Interviewer: What surface of the target does the binder cover?

Designer: A largely hydrophobic patch of helices, strands and loops, with scattered charges, on a Solimonas protein of the polyketide cyclase / dehydrase and lipid transport family. Every structure and binding effect we discuss is a computational prediction, not a measurement.

Interviewer: The target sequence is: MSAAAEAQALRFEHLVQINDPADVRIEALSREQLWRGLWLRAQAPKLFIPWLDEALIENLENGQLRRSLRFGSYEVRDIVHFEGDEAVRYEVQDSESGNRFELVMRIEEPAPQRLFVRFSYEAQSQDHRADNPLGDMVRSAYRHADEDTVFRIRQLAASGVLDAH

The starting three-helix minibinder, our first reference, is: SEEEIEEIKRLYNELLRLAKDPGASRSELKEVIERLIKAFQEIGYDFGVLEVLMRIAAVARRR

Computed backbone of the complex, before any changes:
Amino acid sequence: MSAAAEAQALRFEHLVQINDPADVRIEALSREQLWRGLWLRAQAPKLFIPWLDEALIENLENGQLRRSLRFGSYEVRDIVHFEGDEAVRYEVQDSESGNRFELVMRIEEPAPQRLFVRFSYEAQSQDHRADNPLGDMVRSAYRHADEDTVFRIRQLAASGVLDAH
Amino acid sequence: SEEEIEEIKRLYNELLRLAKDPGASRSELKEVIERLIKAFQEIGYDFGVLEVLMRIAAVARRR
């Protein structure tokens, strides 16, 4: 099976606008604040997912994180990769099926003061195929989660937490 | 099965409704999320959805 065919079958993206200079209702975030927020989401997940019962974070020598996040009897394990100050990539591990799930949050600034985050979901399971009867609902859930992430980053910014220097 | 899929859809809509309800308790939201996670697991759904569902709980909390 070709890598191109595999990638095409399993992809969903959602672009969330952060700043729009033409819309005064939106409080602007600096790029540095946004990056810090995305970084904190990986390092301190309970700030973003308060229902977690446990979050065990191990900083690896290569700068990656190994995480175990638990909610009740359910556990999510991942490896987090930081691509400079541009993107955070979550590689979720599923040892039982051998399937891989990946979430990338990438900062995009196509013009000055116009910030976006592109959320990219990639999986090797049938759950993301167009004929999945739950596909639309799952994609809706992803969009809600993405918007909540941004909402939490704005709350942290308003509190001064993201003004590290 | 069709019954399991419809139950998942119902629970998701219930979660969205509770997330918008200022009178909804934290325990009501947590219970629906746990039922959703279990329902997805029973049909063998992708592991990554569980993380997304846990993040939706954060939305419900802020309400």
């Amino acid at each position: 099976m070709s890598a191109a065919a595999e990638a095409q079958a399993l992809r969903f993206e959602h672009l969330v606008q952060i700043n729009d200079p033409a819309d005064v209702r939106i409080e602007a975030l600096s790029r540095e604040q946004l990056w810090r927020g995305l970084w904190l989401r990986a390092q301190a997940p309970k700030l973003f997912i308060p229902w977690l019962d446990e979050a065990l974070i191990e900083n690896l020598e290569n700068g990656q994180l190994r995480r175990s996040l638990r909610f009740g009897s359910y556990e999510v394990r991942d490896i987090v990769h930081f691509e400079g100050d541009e993107a955070v990539r979550y590689e979720v591990q599923d040892s039982e099926s051998g399937n891989r799930f990946e979430l990338v949050m990438r900062i995009e600034e196509p013009a000055p003061q116009r910030l976006f985050v592109r959320f990219s979901y990639e999986a090797q399971s049938q759950d993301h195929r167009a004929d999945n009867p739950l596909g639309d609902m799952v994609r809706s859930a992803y969009r809600h989660a993405d918007e909540d992430t941004v909402f939490r980053i704005r709350q942290l910014a308003a509190s001064g937490v993201l003004d590290a220097h | 099965s069709e019954e399991e899929i419809e139950e998942i859809k119902r629970l998701y809509n219930e979660l969205l409704r509770l997330a918008k309800d200022p009178g909804a308790s934290r325990s009501e939201l947590k219970e629906v999320i746990e039922r959703l996670i279990k329902a997805f697991q029973e049909i063998g759904y992708d592991f990554g959805v569980l993380e997304v569902l846990m993040r939706i709980a954060a939305v419900a909390r802020r309400r």

The first step makes K9N and Y12Q in helix 1. What do they replace?

Designer: Binder K9 rests on target L134, while Y12 lies against target M137 and A141 and hydrogen-bonds to S140 and the A141 backbone. The pair is predicted to bind more weakly. No reliable pose emerges, so contacts cannot explain the loss.

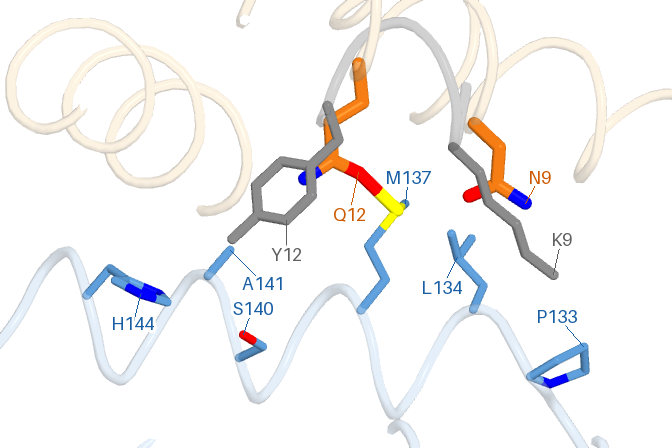
Y12Q and K9N near target L134, M137, S140 and A141, with old side chains gray, new ones orange and target residues blue. The close-ups each come from a single predicted structure, whose polar contacts are dashed; the description keeps to bonds found in a majority of the models.

Interviewer: What about R55I, in helix 3?

Designer: The arginine touches target I49, A145 and R41, a like charge. The mutation is expected to enhance affinity and becomes the reference. Isoleucine sits against target A141, and removing the repulsion probably helps.

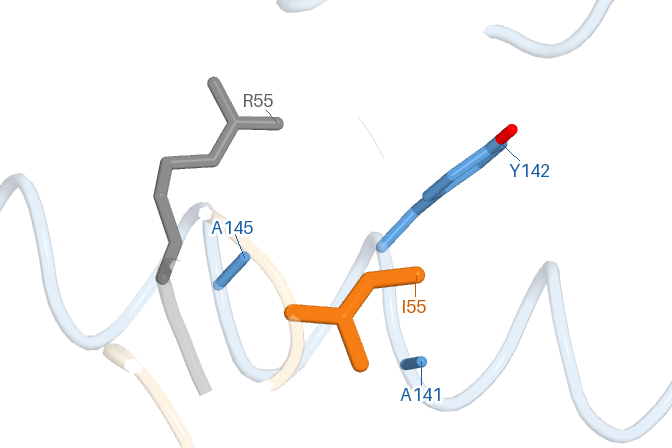
R55I with target A141, Y142 and A145.

Interviewer: And L16K, E34D, A60S and R62W together?

Designer: Binder L16 grazes target H144, E34 touches F71, A60 touches W51, and R62 brushes H144, E147 and D148. The set is predicted to be neutral and is not kept. The pose shifts, S60 hydrogen-bonds to target R152, and the other three make little or no contact. Gains and losses may cancel.

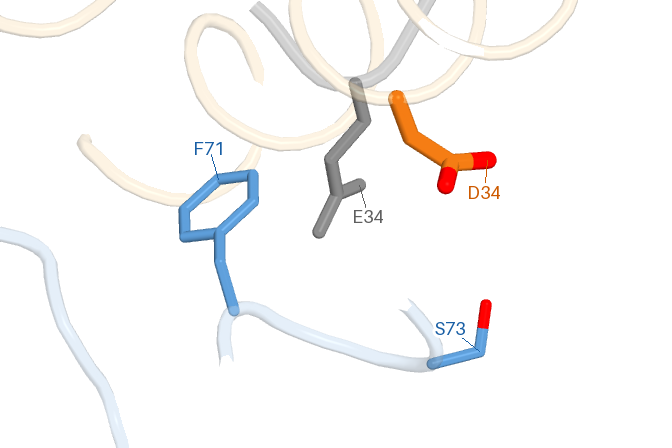
E34D with target F71 and S73.

Interviewer: What does reversing a charge with E51R do?

Designer: Binder E51 lies against target F101 and hydrogen-bonds to Y142. Predicted binding is about the same, so the reference stands. Arginine finds no lasting partner, suggesting that those contacts are dispensable or offset elsewhere.

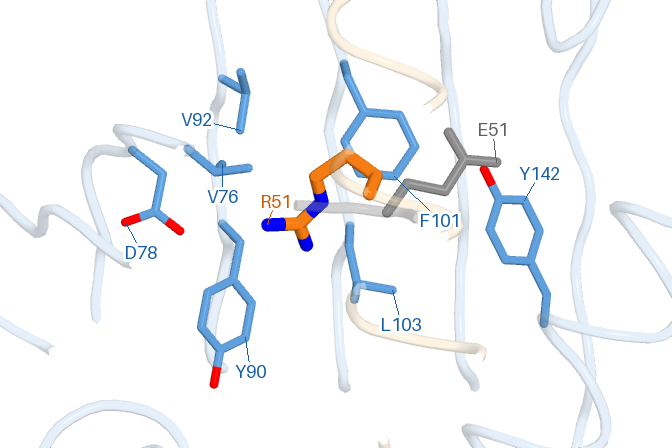
E51R with target D78, F101 and Y142.

Interviewer: Next come I5T, F40L and V49I.

Designer: Binder I5 touches target P133 and L134, F40 covers L134, M137 and V138, and V49 meets V76. This trio is predicted to bind better and is carried forward. T5 keeps its partners, L40 barely reaches the target, and binder I49 spans target Y74, E75 and V76. That wider coverage may help, but no mutation is isolated.

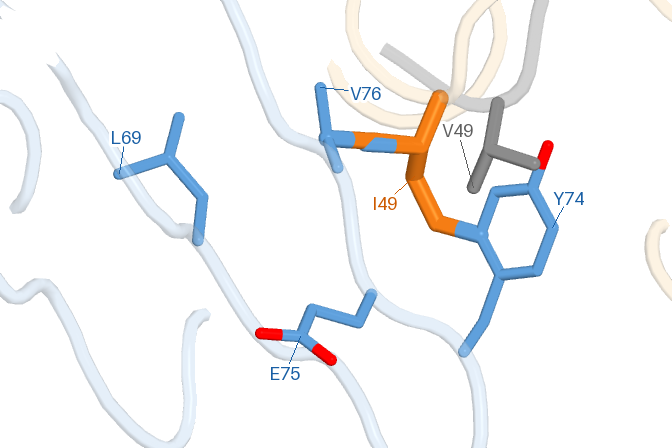
V49I with target Y74, E75 and V76.

Interviewer: How do R26D and V52A fare?

Designer: Binder R26 leans on target W51, and V52 on Y74. Predicted binding is much stronger, giving a new reference. D26 has no steady contact, and the pose shifts: A52 meets target Y142, binder F47 reaches target V92, and binder E51 forms a salt bridge with target R41. A smaller residue at 52 may let helix 3 settle, though D26 could also contribute.

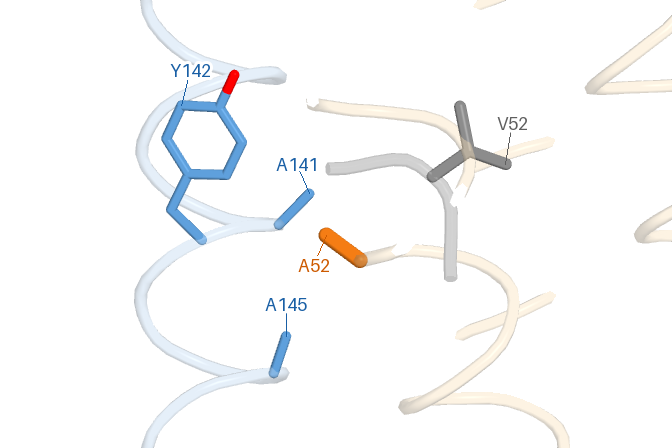
V52A with target A141, Y142 and A145.

Interviewer: What happens with G48F?

Designer: The binder's glycine only skims target F101 and Y142. The mutant is predicted to bind far more weakly and is dropped. The ring packs against both, but binder K9 loses a hydrogen bond to the target P133 backbone, and binder M54 and I55 leave target I49. In this setting, the bulk seems to disturb contacts elsewhere.

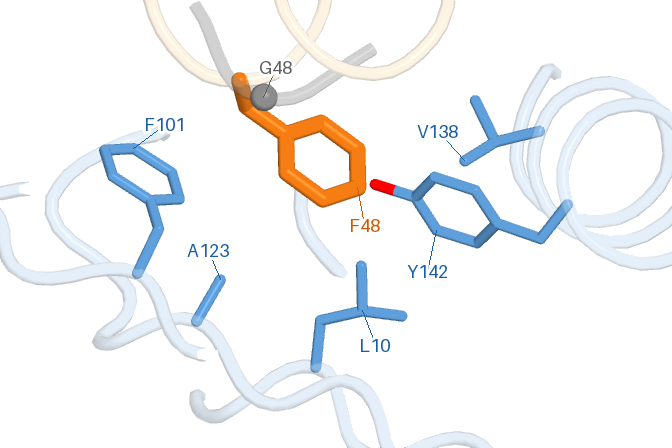
G48F with target F101, V138 and Y142.

Interviewer: Then Y12I, E34Y, F47I and A58L?

Designer: Binder Y12 holds target M137, S140 and A141, and E34 touches F71. F47 lies on target V92, D94 and F101, its backbone bonded to Y74, and A58 meets target I49 and W51. The combination is predicted to be strongly deleterious. There is no trustworthy pose; losing two well-connected aromatic rings is a plausible cause.

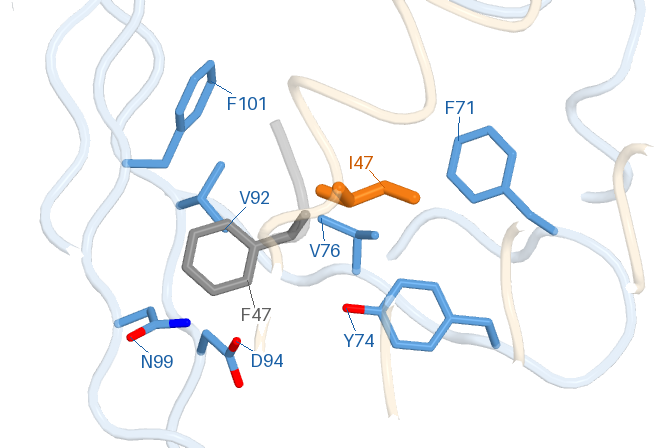
F47I with target Y74, V92, D94 and F101.

Interviewer: What about K9L alone?

Designer: The lysine hydrogen-bonds to the target P133 backbone and rests on L134. The swap is expected to reduce affinity, so K9 stays. Leucine touches target L134 and M137, but its side chain cannot donate a hydrogen bond, which likely matters more.

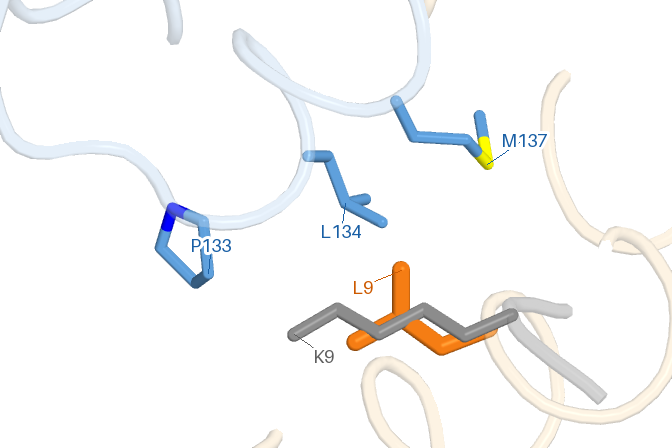
K9L with target P133, L134 and M137.

Interviewer: And M54K?

Designer: Binder M54 nestles against target I49, W51 and F71. With lysine, the design is predicted to bind worse and is set aside. K54 makes no stable contact, presumably because a charge suits this hydrophobic cluster poorly.

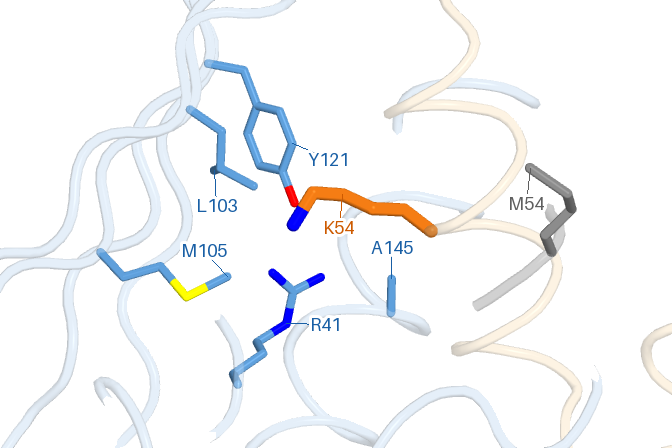
M54K with target R41, L103, M105 and Y121.

Interviewer: How does Q41H do, in helix 2?

Designer: The glutamine lies against target Y74. Predicted binding is weaker, leaving the reference unchanged. Histidine has no steady partner here, and binder V59 and R63 lose target F151, so the cost may be partly indirect.

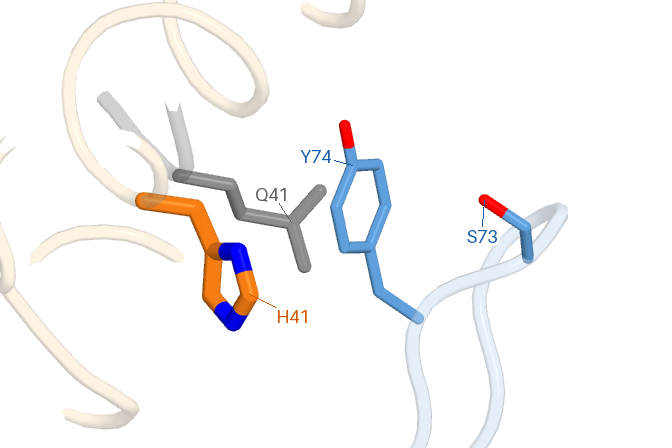
Q41H with target S73 and Y74.

Interviewer: Suppose K9L comes with I56V and R63Q?

Designer: Besides K9's hold on target P133 and L134, binder I56 touches A141, H144 and A145, and R63 pairs with D148 and rests on F151. The set is predicted to be deleterious and is discarded. L9 lacks the backbone bond, V56 loses target A145, Q63 disengages, and binder Y12 loses its hydrogen bonds. Any of these could contribute.

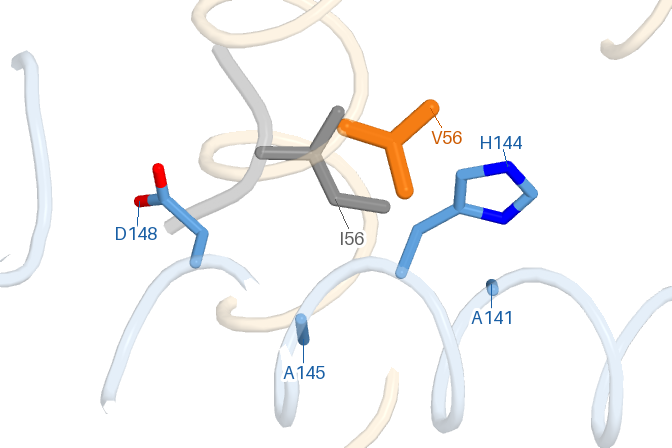
I56V with target A141, H144, A145 and D148.

Interviewer: What of E34S, I37T and F47D?

Designer: Binder E34 and I37 touch target F71, I37 also meets Y74, and F47 covers V92, D94 and F101. This variant is predicted to bind more weakly and is not adopted. S34 loses contact, T37 just brushes target Y74, and D47 touches only V76. Small polar side chains probably cover this surface poorly.

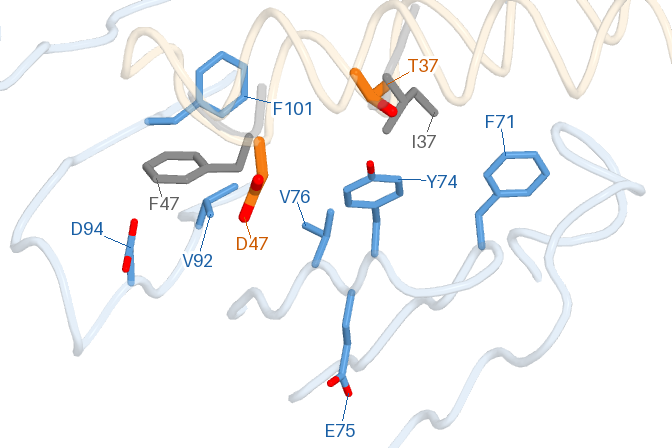
F47D and I37T with target F71, Y74, V76, V92 and F101.

Interviewer: And K9E, L40F, I49T and A58Y?

Designer: Binder K9 bonds to target P133, L40 grazes L134 and M137, binder I49 sits on V138 and A141, and A58 meets target I49 and W51. Together they are expected to reduce affinity sharply, so none is kept. The pose moves, F40 touches target L134, E9 barely makes contact, and T49 and Y58 make none that lasts. Binder Y12 also loses its hydrogen bonds, so the damage is probably shared.

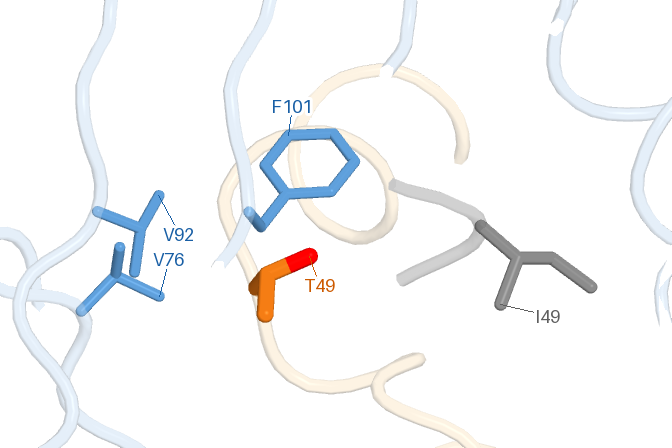
I49T with target V76, V92 and F101.

Interviewer: Now E34D, Y45F, A52I and V59L?

Designer: Binder E34 touches target F71, Y45 bonds to N132 and covers L134 and V138, A52 meets Y142, and V59 lies on D148 and F151. The result is predicted to bind worse, and the reference holds. D34 bonds to target Y74, but F45 loses the N132 bond, I52 moves to A141 and A145, and L59 loses F151. The missing hydroxyl or the bulk at 52 could be responsible.

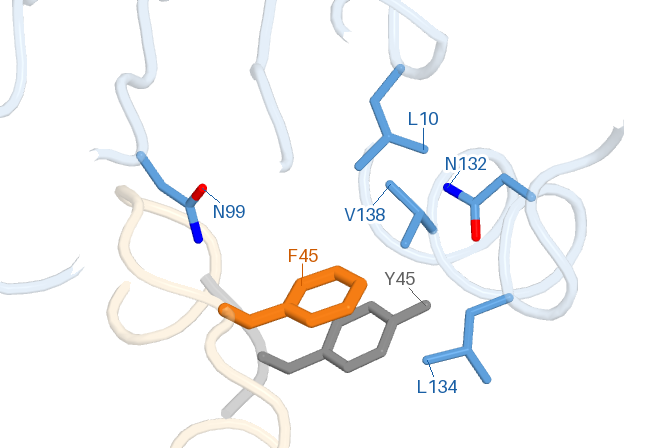
Y45F with target N132, L134 and V138.

Interviewer: What if K9L and Q41H are combined?

Designer: They replace the contacts with target P133 and L134, and with Y74. Predicted binding is much weaker, and the pair is dropped. L9 packs without the backbone bond, H41 bonds to target D94, and binder F47 loses target V92. The two individual penalties appear to accumulate.

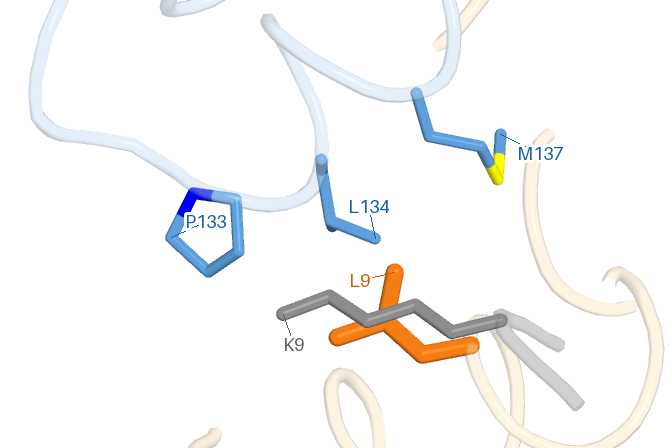
K9L with target P133, L134 and M137.

Interviewer: And Q41H with D46K, G48F and V59I?

Designer: Binder Q41 touches target Y74, D46 bonds to H128, G48 skims F101 and Y142, and V59 lies on D148 and F151. This design is predicted to bind more tightly and becomes the reference. H41 keeps target Y74, I59 keeps D148, and K46 forms salt bridges with D94 and E96. Binder F48 now sits among target Y90, V92, F101, E102, L103, Y121 and Y142. Since G48F and Q41H were each unfavorable alone, context evidently matters. K46 may position the loop so that the ring fits, but no variant isolates that.

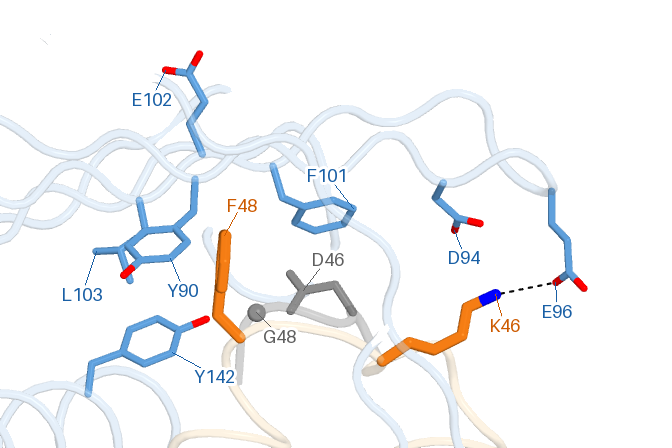
G48F and D46K with target Y90, D94, E96, F101, L103 and Y142.

Interviewer: What does F47V do?

Designer: Binder F47 spans target V76, V92, D94 and F101. The mutation is predicted to be deleterious, so phenylalanine stays. Valine retains only V76 and V92, and is probably too short to cover the site.

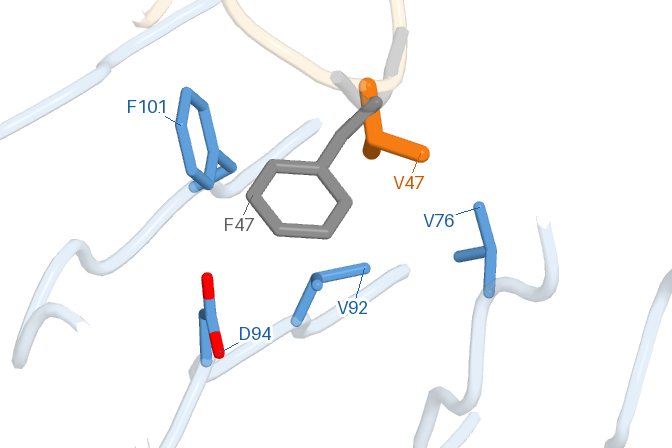
F47V with target V76, V92, D94 and F101.

Interviewer: Which design comes out best overall?

Designer: The current reference, carrying I5T, R26D, F40L, Q41H, D46K, G48F, V49I, V52A, R55I and V59I. It is predicted to bind far better than the start, with a confidently modelled interface.

Its sequence is: SEEETEEIKRLYNELLRLAKDPGASDSELKEVIERLIKALHEIGYKFFILEALMIIAAIARRR

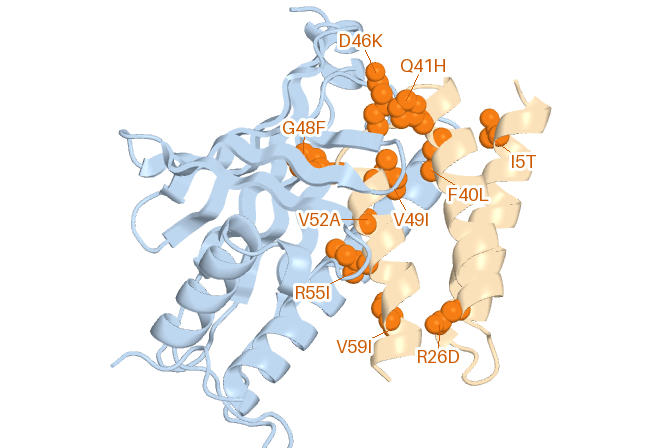
The final complex, with the target pale blue, the binder pale orange and side chains that differ from the start as orange spheres.

Interviewer: So what does this target want from a binder?

Designer: The predictions favor a hydrophobic center with polar anchors around it. On the binder, that means phenylalanine at 47 over the target's strands, and nonpolar residues at 54 beside target W51 and at 55 near target I49 and A145. Phenylalanine at 48 fills an aromatic pocket, but is favored only in the combination that includes K46 facing target D94 and E96. Isoleucine at 49 and alanine at 52 also belong to favorable combinations.

At the edges, the predictions favor binder K9 bonding to the target P133 backbone and, with less direct evidence, tyrosines at 12 and 45 and R63 beside target D148. They argue against arginine at 55 near target R41, lysine at 54, shrinking F47, and trading K9's hydrogen bond for more hydrophobic contact.